Interviewer: The target is a group 2 family glycosyltransferase from Leptotrichia hofstadii, possibly just one domain of it, and the starting design is a 63-residue minibinder.

Target: MLMKLSVGIITFNEENRIGKTLDSVKGIADEIIVVDSGSNDRTVEIALAKGAKVFVEKWKGYGPQKNSVLKKCKGEWILLIDADEVISPQLKAKIKSIINSENPSGDVYKIKLRNIAFKKEIKFGGWDDYVIRLWKNGKVKINSREVHEQYQTDSQIKK

Starting design: QKEKEYELKPGSKEAKIYFAVKKITMSIAKELIATGDEKGKKLAKELVSLFRREILKILFPDN

The predicted pose of the binder on its target:
Amino acid sequence: MLMKLSVGIITFNEENRIGKTLDSVKGIADEIIVVDSGSNDRTVEIALAKGAKVFVEKWKGYGPQKNSVLKKCKGEWILLIDADEVISPQLKAKIKSIINSENPSGDVYKIKLRNIAFKKEIKFGGWDDYVIRLWKNGKVKINSREVHEQYQTDSQIKK
Amino acid sequence: QKEKEYELKPGSKEAKIYFAVKKITMSIAKELIATGDEKGKKLAKELVSLFRREILKILFPDN
Repeated sequence: MLMKLSVGIITFNEENRIGKTLDSVKGIADEIIVVDSGSNDRTVEIALAKGAKVFVEKWKGYGPQKNSVLKKCKGEWILLIDADEVISPQLKAKIKSIINSENPSGDVYKIKLRNIAFKKEIKFGGWDDYVIRLWKNGKVKINSREVHEQYQTDSQIKK
Repeated sequence: QKEKEYELKPGSKEAKIYFAVKKITMSIAKELIATGDEKGKKLAKELVSLFRREILKILFPDN
């Protein structure tokens, strides 16, 4: 079977959040790839129980860790989310529409933080910011910075 | 090749060993921290670090 959507997540000590995050992508994810950096709580156990493929790898920095996720994703589309981000029902429907379209309007999509944030503290309009989270496999590269990683693409970014 | 993949598969021997050793390691580390002594805290940190460094090498020796 050709996979439509891979959901990728990096994790470390998110036992209280990872379950809801994984539940929010149920029904649209054909595979869930989790790269864990050696959690000492129940993060890995919960992720496995929710059907994710879990890889345990040393922490290499945000960029390299996320790139490790991307290399494991086999889906036509990649949704990369943080371990404490919950996809809203409205965003879930939109993602499903994009990935199932024969002629989507673009290959790389920004998503409004309001539609993926869960219990995050947002200061000064952060909820209205857009972040790159959804793209066709191969269309986005993440630089190898350990922090403040940047997403790079030759494709037009759609909202 | 398996040398770069540390996948913990549900029900596998690798996963069972990983979780068993992690559980014991964290239990010991908790007891060491509970002493309130700086040597206990340092030893707990070293024990957890040792687990992270060595467990994957043992479970996936071709990596």

How does the binder sit?

Designer: Every structure here is computed, and every verdict on binding is a prediction rather than a measurement. The binder's opening loop runs along a target strand, with Y6 and L8 making backbone hydrogen bonds to target V56 and V54. On the binder's first helix, F19 rests against target V44, E45 and L48, while K22 forms a salt bridge with that same E45. From its second helix, R52 reaches target F12 and G38.

Interviewer: Each step changes the parent, the best binder so far. What does Y6V/I33E/K57D do?

Designer: Predicted affinity rises sharply, and this becomes the parent. V6 gives up the tyrosine's packing against target V56 but keeps the backbone bond. On the second helix, D57 gains a salt bridge with target K58, a lysine that the old positive charge could not pair with. E33 makes no lasting contact. The bridge is a plausible contributor, though the three changes can't be separated.

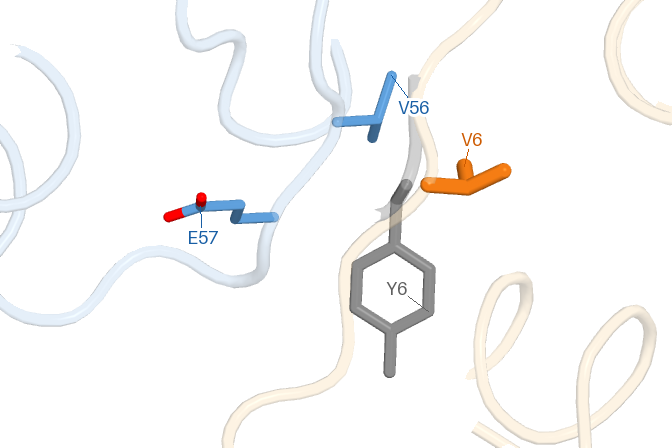
Y6V near target V56 and E57, with the old side chain gray, the new one orange and target residues blue. Dashes in these pictures mark polar contacts in a single prediction; some don't hold up in repeat predictions, and the text doesn't count them.

Interviewer: And V6L/P10Y/Y18E/R52S?

Designer: That is expected to hurt badly, and the binder can no longer be placed reliably. In the parent, P10 touches target L48, Y18 covers target V56, and R52 lies along target F12, S37 and G38, hydrogen bonding to S37. Serine probably lacks that reach, and glutamate is a poor partner for valine.

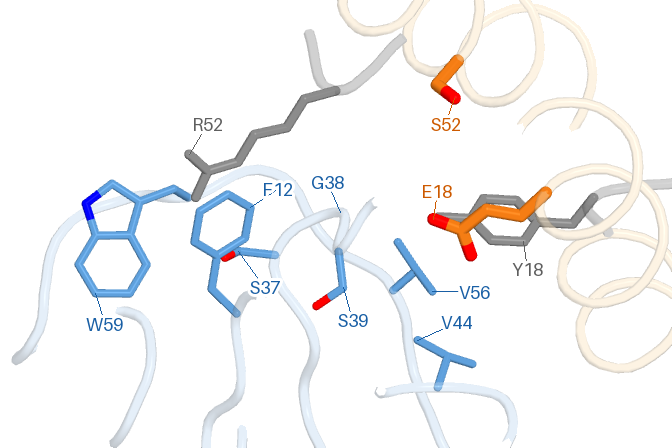
R52S and Y18E overlaid on the parent's pose, near target F12, S37, G38, V44 and V56.

Interviewer: What about E3K/M26D/A34K/D57H?

Designer: Predicted affinity falls steeply, leaving the pose uncertain. The binder loses the acid that pairs with target K58, puts a lysine where E3 met target K60, and shortens the side chain resting on target N40. Less negative charge near those target lysines may be part of the cost.

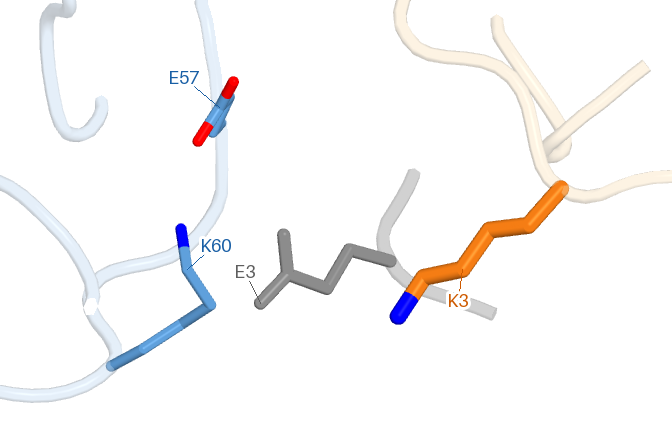
E3K overlaid on the parent's pose, near target E57 and K60.

Interviewer: Suppose only the opening loop changes, with E5L/E7A?

Designer: Predicted affinity is much lower, with no dependable pose. Binder E5 sits near the like charge of target E57, but it also forms a salt bridge with target K72, which leucine cannot do. E7 lies against target F55, where alanine offers less surface. Either loss could matter.

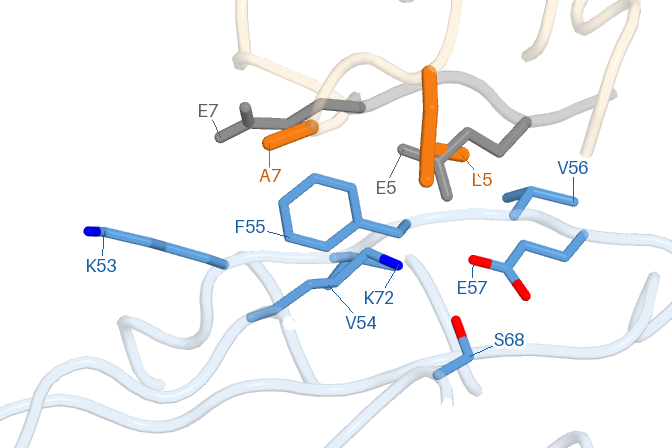
E5L and E7A overlaid on the parent's pose, near target F55, E57 and K72.

Interviewer: How does K4R/E5H/L56Q fare?

Designer: It is expected to hurt a great deal. H5 merely grazes target F55 and K72, without the salt bridge, and R4 loses the lysine's faint contacts. On the second helix, Q56 trades packing against target V56 for a hydrogen bond to the backbone of target K58. Binder E3 also leaves target K60, so the loop seems to loosen.

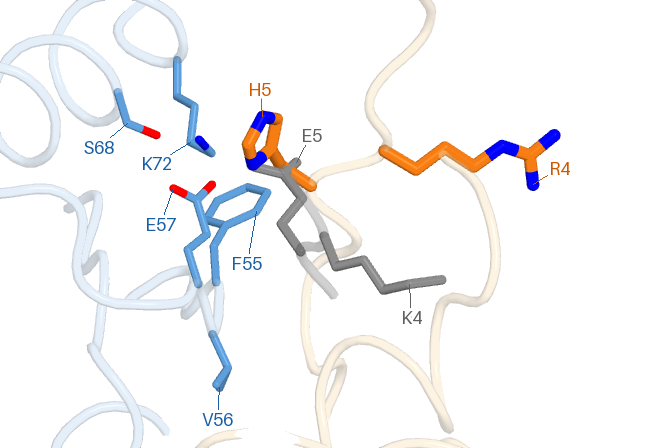
E5H and K4R near target F55, V56, E57 and K72.

Interviewer: What happens with F19H/R52Y?

Designer: Predicted affinity drops a long way, and no trustworthy placement emerges. Histidine is smaller and more polar than F19, so probably covers target V44 and L48 less well. Tyrosine may be too rigid to copy arginine's bonds to target S37.

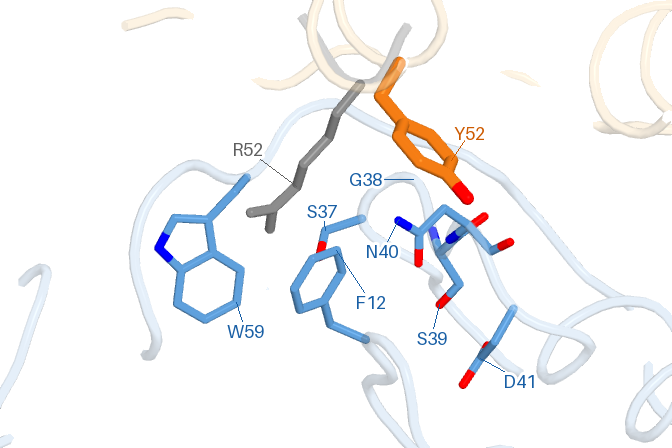
R52Y overlaid on the parent's pose, near target F12, S37, G38 and W59.

Interviewer: And F19H in different company, as E5N/E7F/F19H?

Designer: Again predicted affinity is far lower and the pose unresolved. N5 has no charge for target K72, and F7 puts a bulky ring where glutamate met target F55. Both steps share F19H, which makes it a suspect, but it never appears alone.

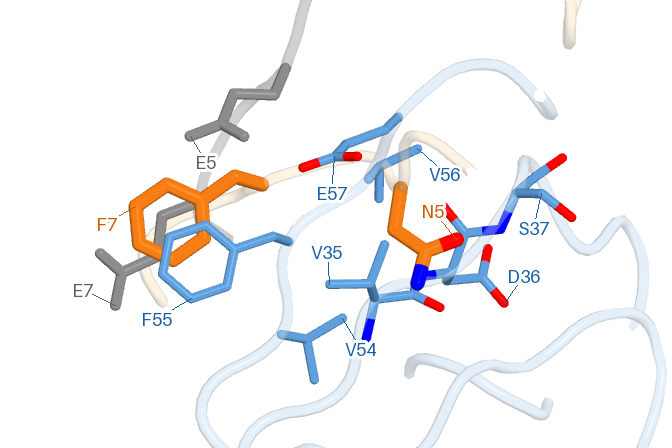
E5N and E7F overlaid on the parent's pose, near target V54, F55, V56 and E57.

Interviewer: What does E14Q/Y18F/V48K/L56E bring?

Designer: Predicted affinity rises, and all four changes carry forward. F18, without the hydroxyl, touches target V44 as well as V56, a sensible match for two valines. E56 leaves target V56 but lies against target K58 and hydrogen bonds to its backbone. K48 has less contact with target N40 than valine had, and Q14 stays clear. Binder F51 now meets target N40, and R52 reaches target W59. No single change can claim the gain.

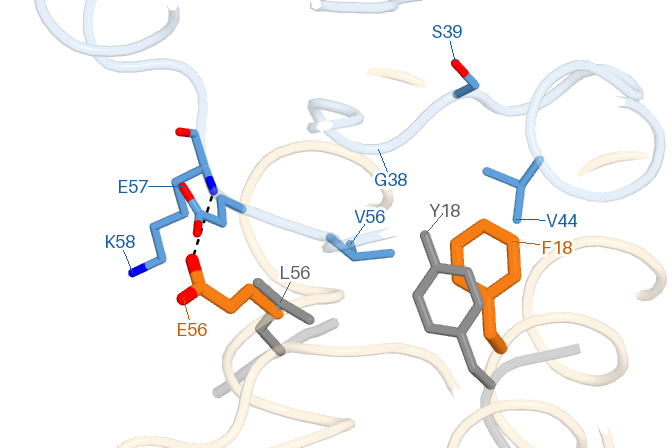
L56E and Y18F near target V44, V56, E57 and K58.

Interviewer: On the second helix, what about K48T/R52K/R53E/D57E?

Designer: Predicted affinity falls heavily, and the binder finds no clear position. K52 keeps the charge but lacks arginine's flat, hydrogen-bonding tip, which may matter around target S37 and W59. E57 on the binder lengthens the acid paired with target K58. The old K48 and R53 only brushed the target, so their part is unclear.

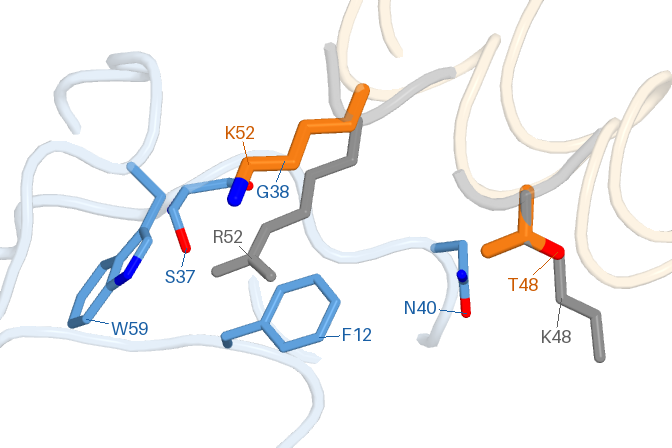
R52K and K48T overlaid on the parent's pose, near target F12, S37, G38, N40 and W59.

Interviewer: How about L8A/F18L/F51M/D57G?

Designer: It is expected to hurt severely, with no credible pose. Binder L8 and F18 both cover target V56, and both shrink. The ring against target N40 goes too, as does the bridge to target K58. Glycine may also weaken the helix.

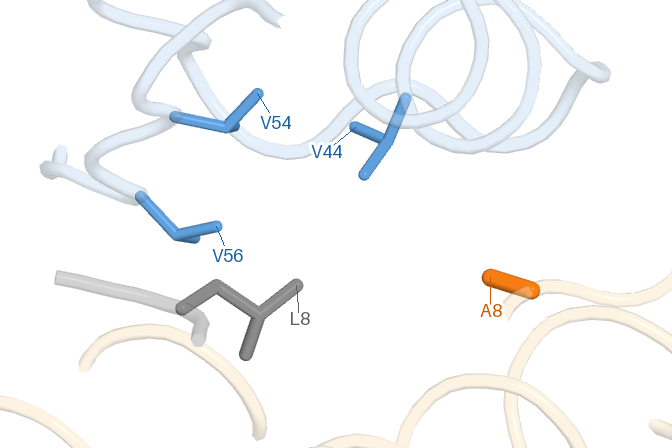
L8A overlaid on the parent's pose, near target V44, V54 and V56.

Interviewer: And K22R/K48R/E56Q?

Designer: Predicted affinity is lower, though the contacts don't explain it. R22 keeps the salt bridge to target E45 and the bond to the backbone of target D41, R48 still skims target N40, and Q56 keeps its bond to the backbone of target K58. Losing a negative charge beside that lysine is one possibility.

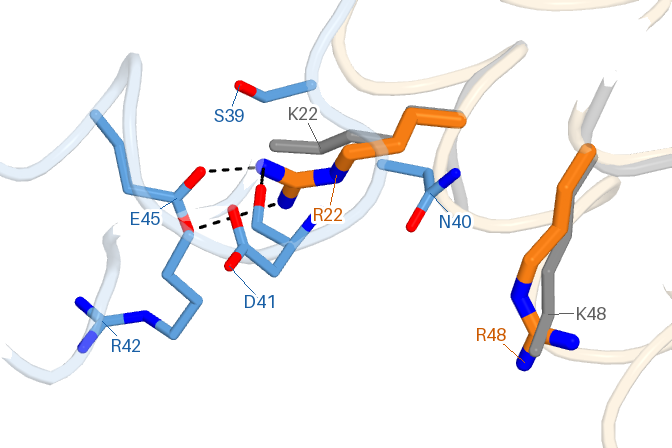
K22R and K48R near target N40, D41 and E45.

Interviewer: What comes of F51K/I55A/L59M?

Designer: A large fall in predicted affinity, and the placement becomes doubtful. In the parent, F51 meets target N40, I55 lightly touches target G38 and V56, and L59 rests on that valine. Adding a charge and trimming a side chain on this nonpolar face could disturb the interface or the binder's own fold.

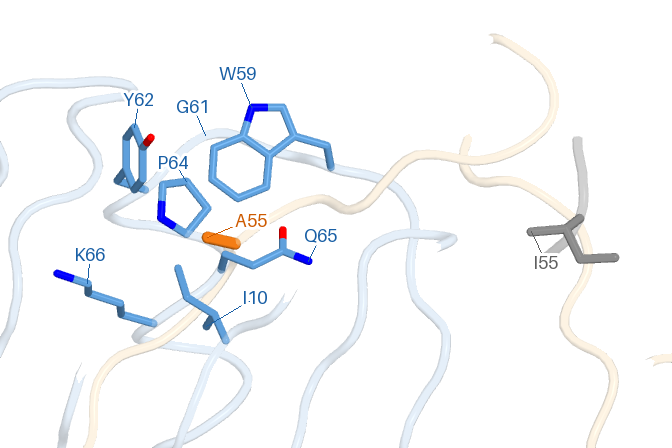
I55A overlaid on the parent's pose, with target W59, Y62, P64 and Q65.

Interviewer: What about F19S/K48Q?

Designer: This is expected to hurt greatly, and no pose stands out. K48 hardly engages target N40, whereas F19 spans target V44, E45 and L48. I suspect the serine, which would leave that patch largely bare.

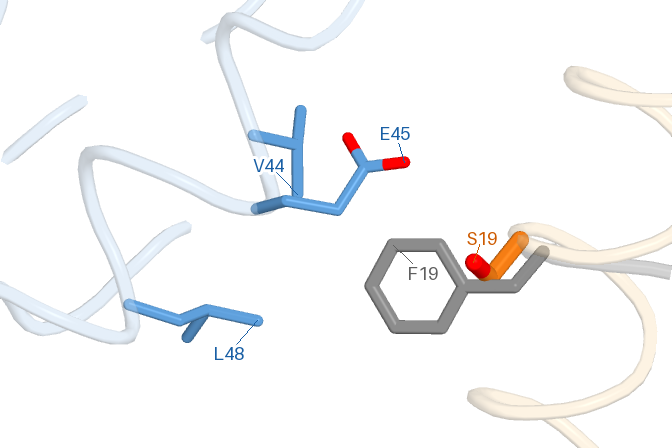
F19S overlaid on the parent's pose, near target V44, E45 and L48.

Interviewer: And V6T/G40D?

Designer: Predicted affinity is higher, so this is the new parent. Threonine has nearly valine's shape but carries a hydroxyl. T6 keeps the backbone bond to target V56 and gains a hydrogen bond to target E57, while losing touch with target F55. Binder F51 also picks up target G38. The new bond is a likely reason, although D40, with no stable target contact, could act indirectly.

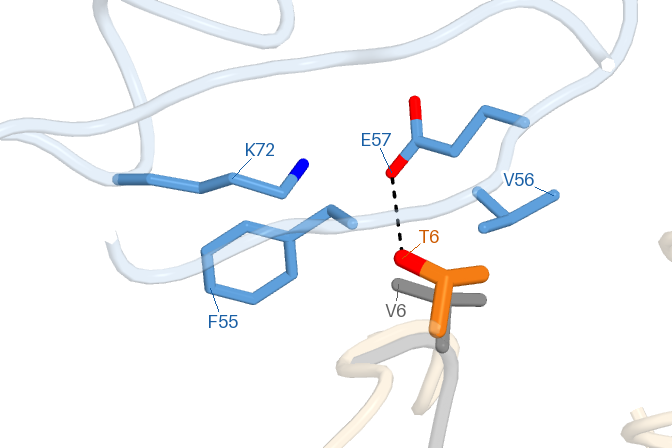
V6T near target F55, V56 and E57.

Interviewer: What does E7Y/E56L do?

Designer: Predicted affinity falls a long way. Y7 adds contact with target K53 and L56 regains target V56, but the hydrogen bond to the backbone of target K58 disappears, along with two negative charges. Binder F51, R52 and L59 lose target G38, W59 and V56 respectively, suggesting that the second helix sits less well.

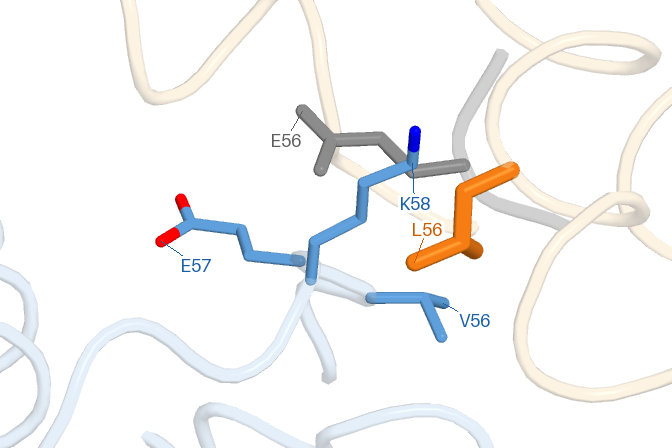
E56L near target V56, E57 and K58.

Interviewer: And F51M/I55L/D57V?

Designer: Predicted affinity is far lower, without a convincing pose. V57 cannot form the salt bridge with target K58. The other two changes stay nonpolar but reshape the surface facing target G38, N40 and V56, so charge or fit could be responsible.

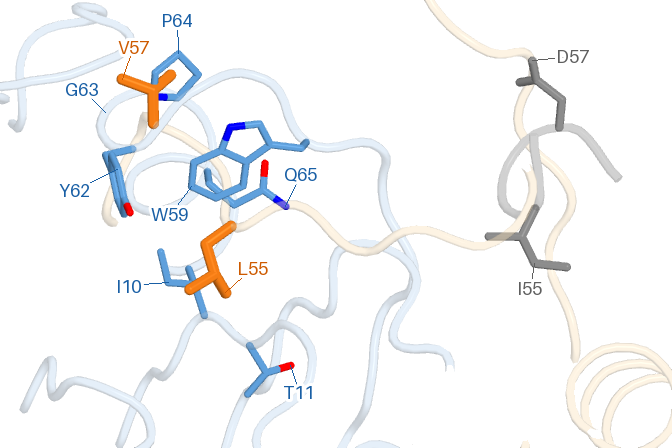
I55L and D57V overlaid on the parent's pose, with target I10, T11, W59 and Y62.

Interviewer: How does T6I/L8K/F19L turn out?

Designer: It is expected to hurt a lot, and the binder's position is unsettled. I6 has no hydroxyl for target E57, K8 brings charge to target V56, and L19 removes the ring from target V44 and L48. Valine was tolerated at binder position 6, so I lean toward the other two as causes.

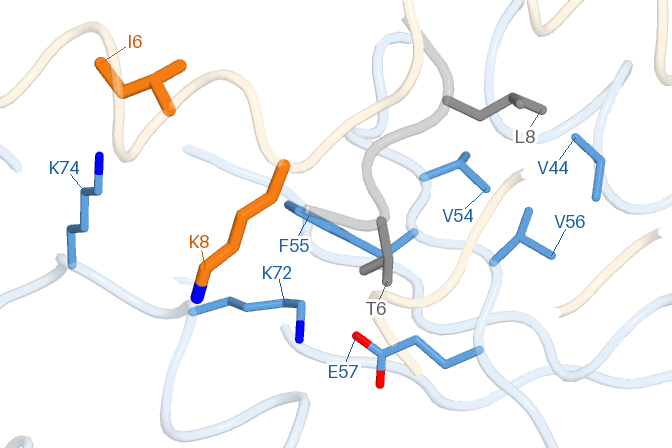
T6I and L8K overlaid on the parent's pose, near target V54, F55, V56 and E57.

Interviewer: What about T6N/M26I/K48Q?

Designer: Predicted affinity falls. N6 keeps the backbone bond to target V56 but loses the hydrogen bond to target E57. I26 still touches target N40, and Q48 gains a hydrogen bond to it, without making up the difference. The pose survives K48Q here, which supports suspecting F19S earlier.

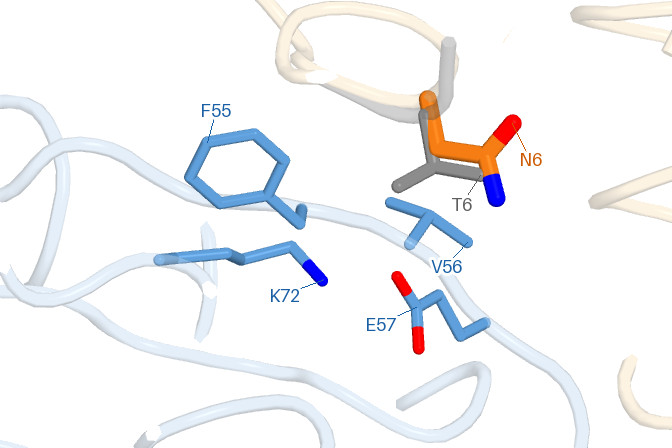
T6N near target F55, V56 and E57.

Interviewer: Which design comes out best overall?

Designer: The one carrying Y6T/E14Q/Y18F/I33E/G40D/V48K/L56E/K57D. Its predicted affinity is much higher than the starting design's, and its interface is modelled with confidence.

Final design: QKEKETELKPGSKQAKIFFAVKKITMSIAKELEATGDEKDKKLAKELKSLFRREIEDILFPDN

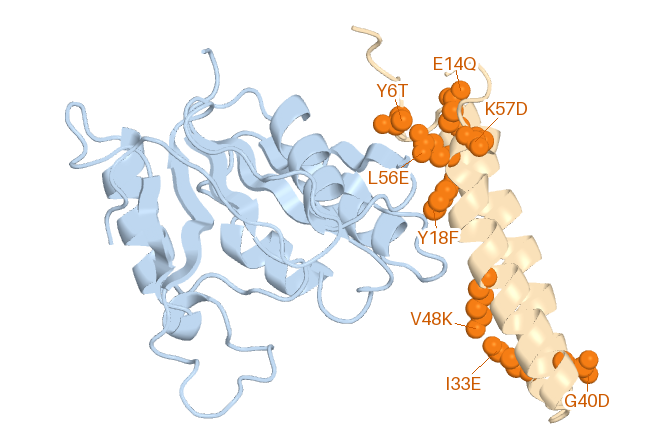
The final complex, with the target pale blue, the binder pale orange and side chains that differ from the start as orange spheres.

Interviewer: So what does this target want from a binder?

Designer: The predictions favor a loop that pairs its backbone with target V54 and V56 through binder positions 8 and 6, with threonine at 6 bonding to target E57. They favor nonpolar cover for target V44, L48 and V56 from binder L8, P10, F18, F19 and L59. Around that patch, binder K22 pairs with target E45, M26 and F51 lie against target N40, and R52 reaches target F12, S37 and W59. Acids at binder positions 56 and 57 suit target K58.

They disfavor shrinking or charging the nonpolar side chains, replacing binder R52, or removing the acids at binder positions 5, 7, 56 and 57. Every step changes several residues, so these preferences are inferred from combinations.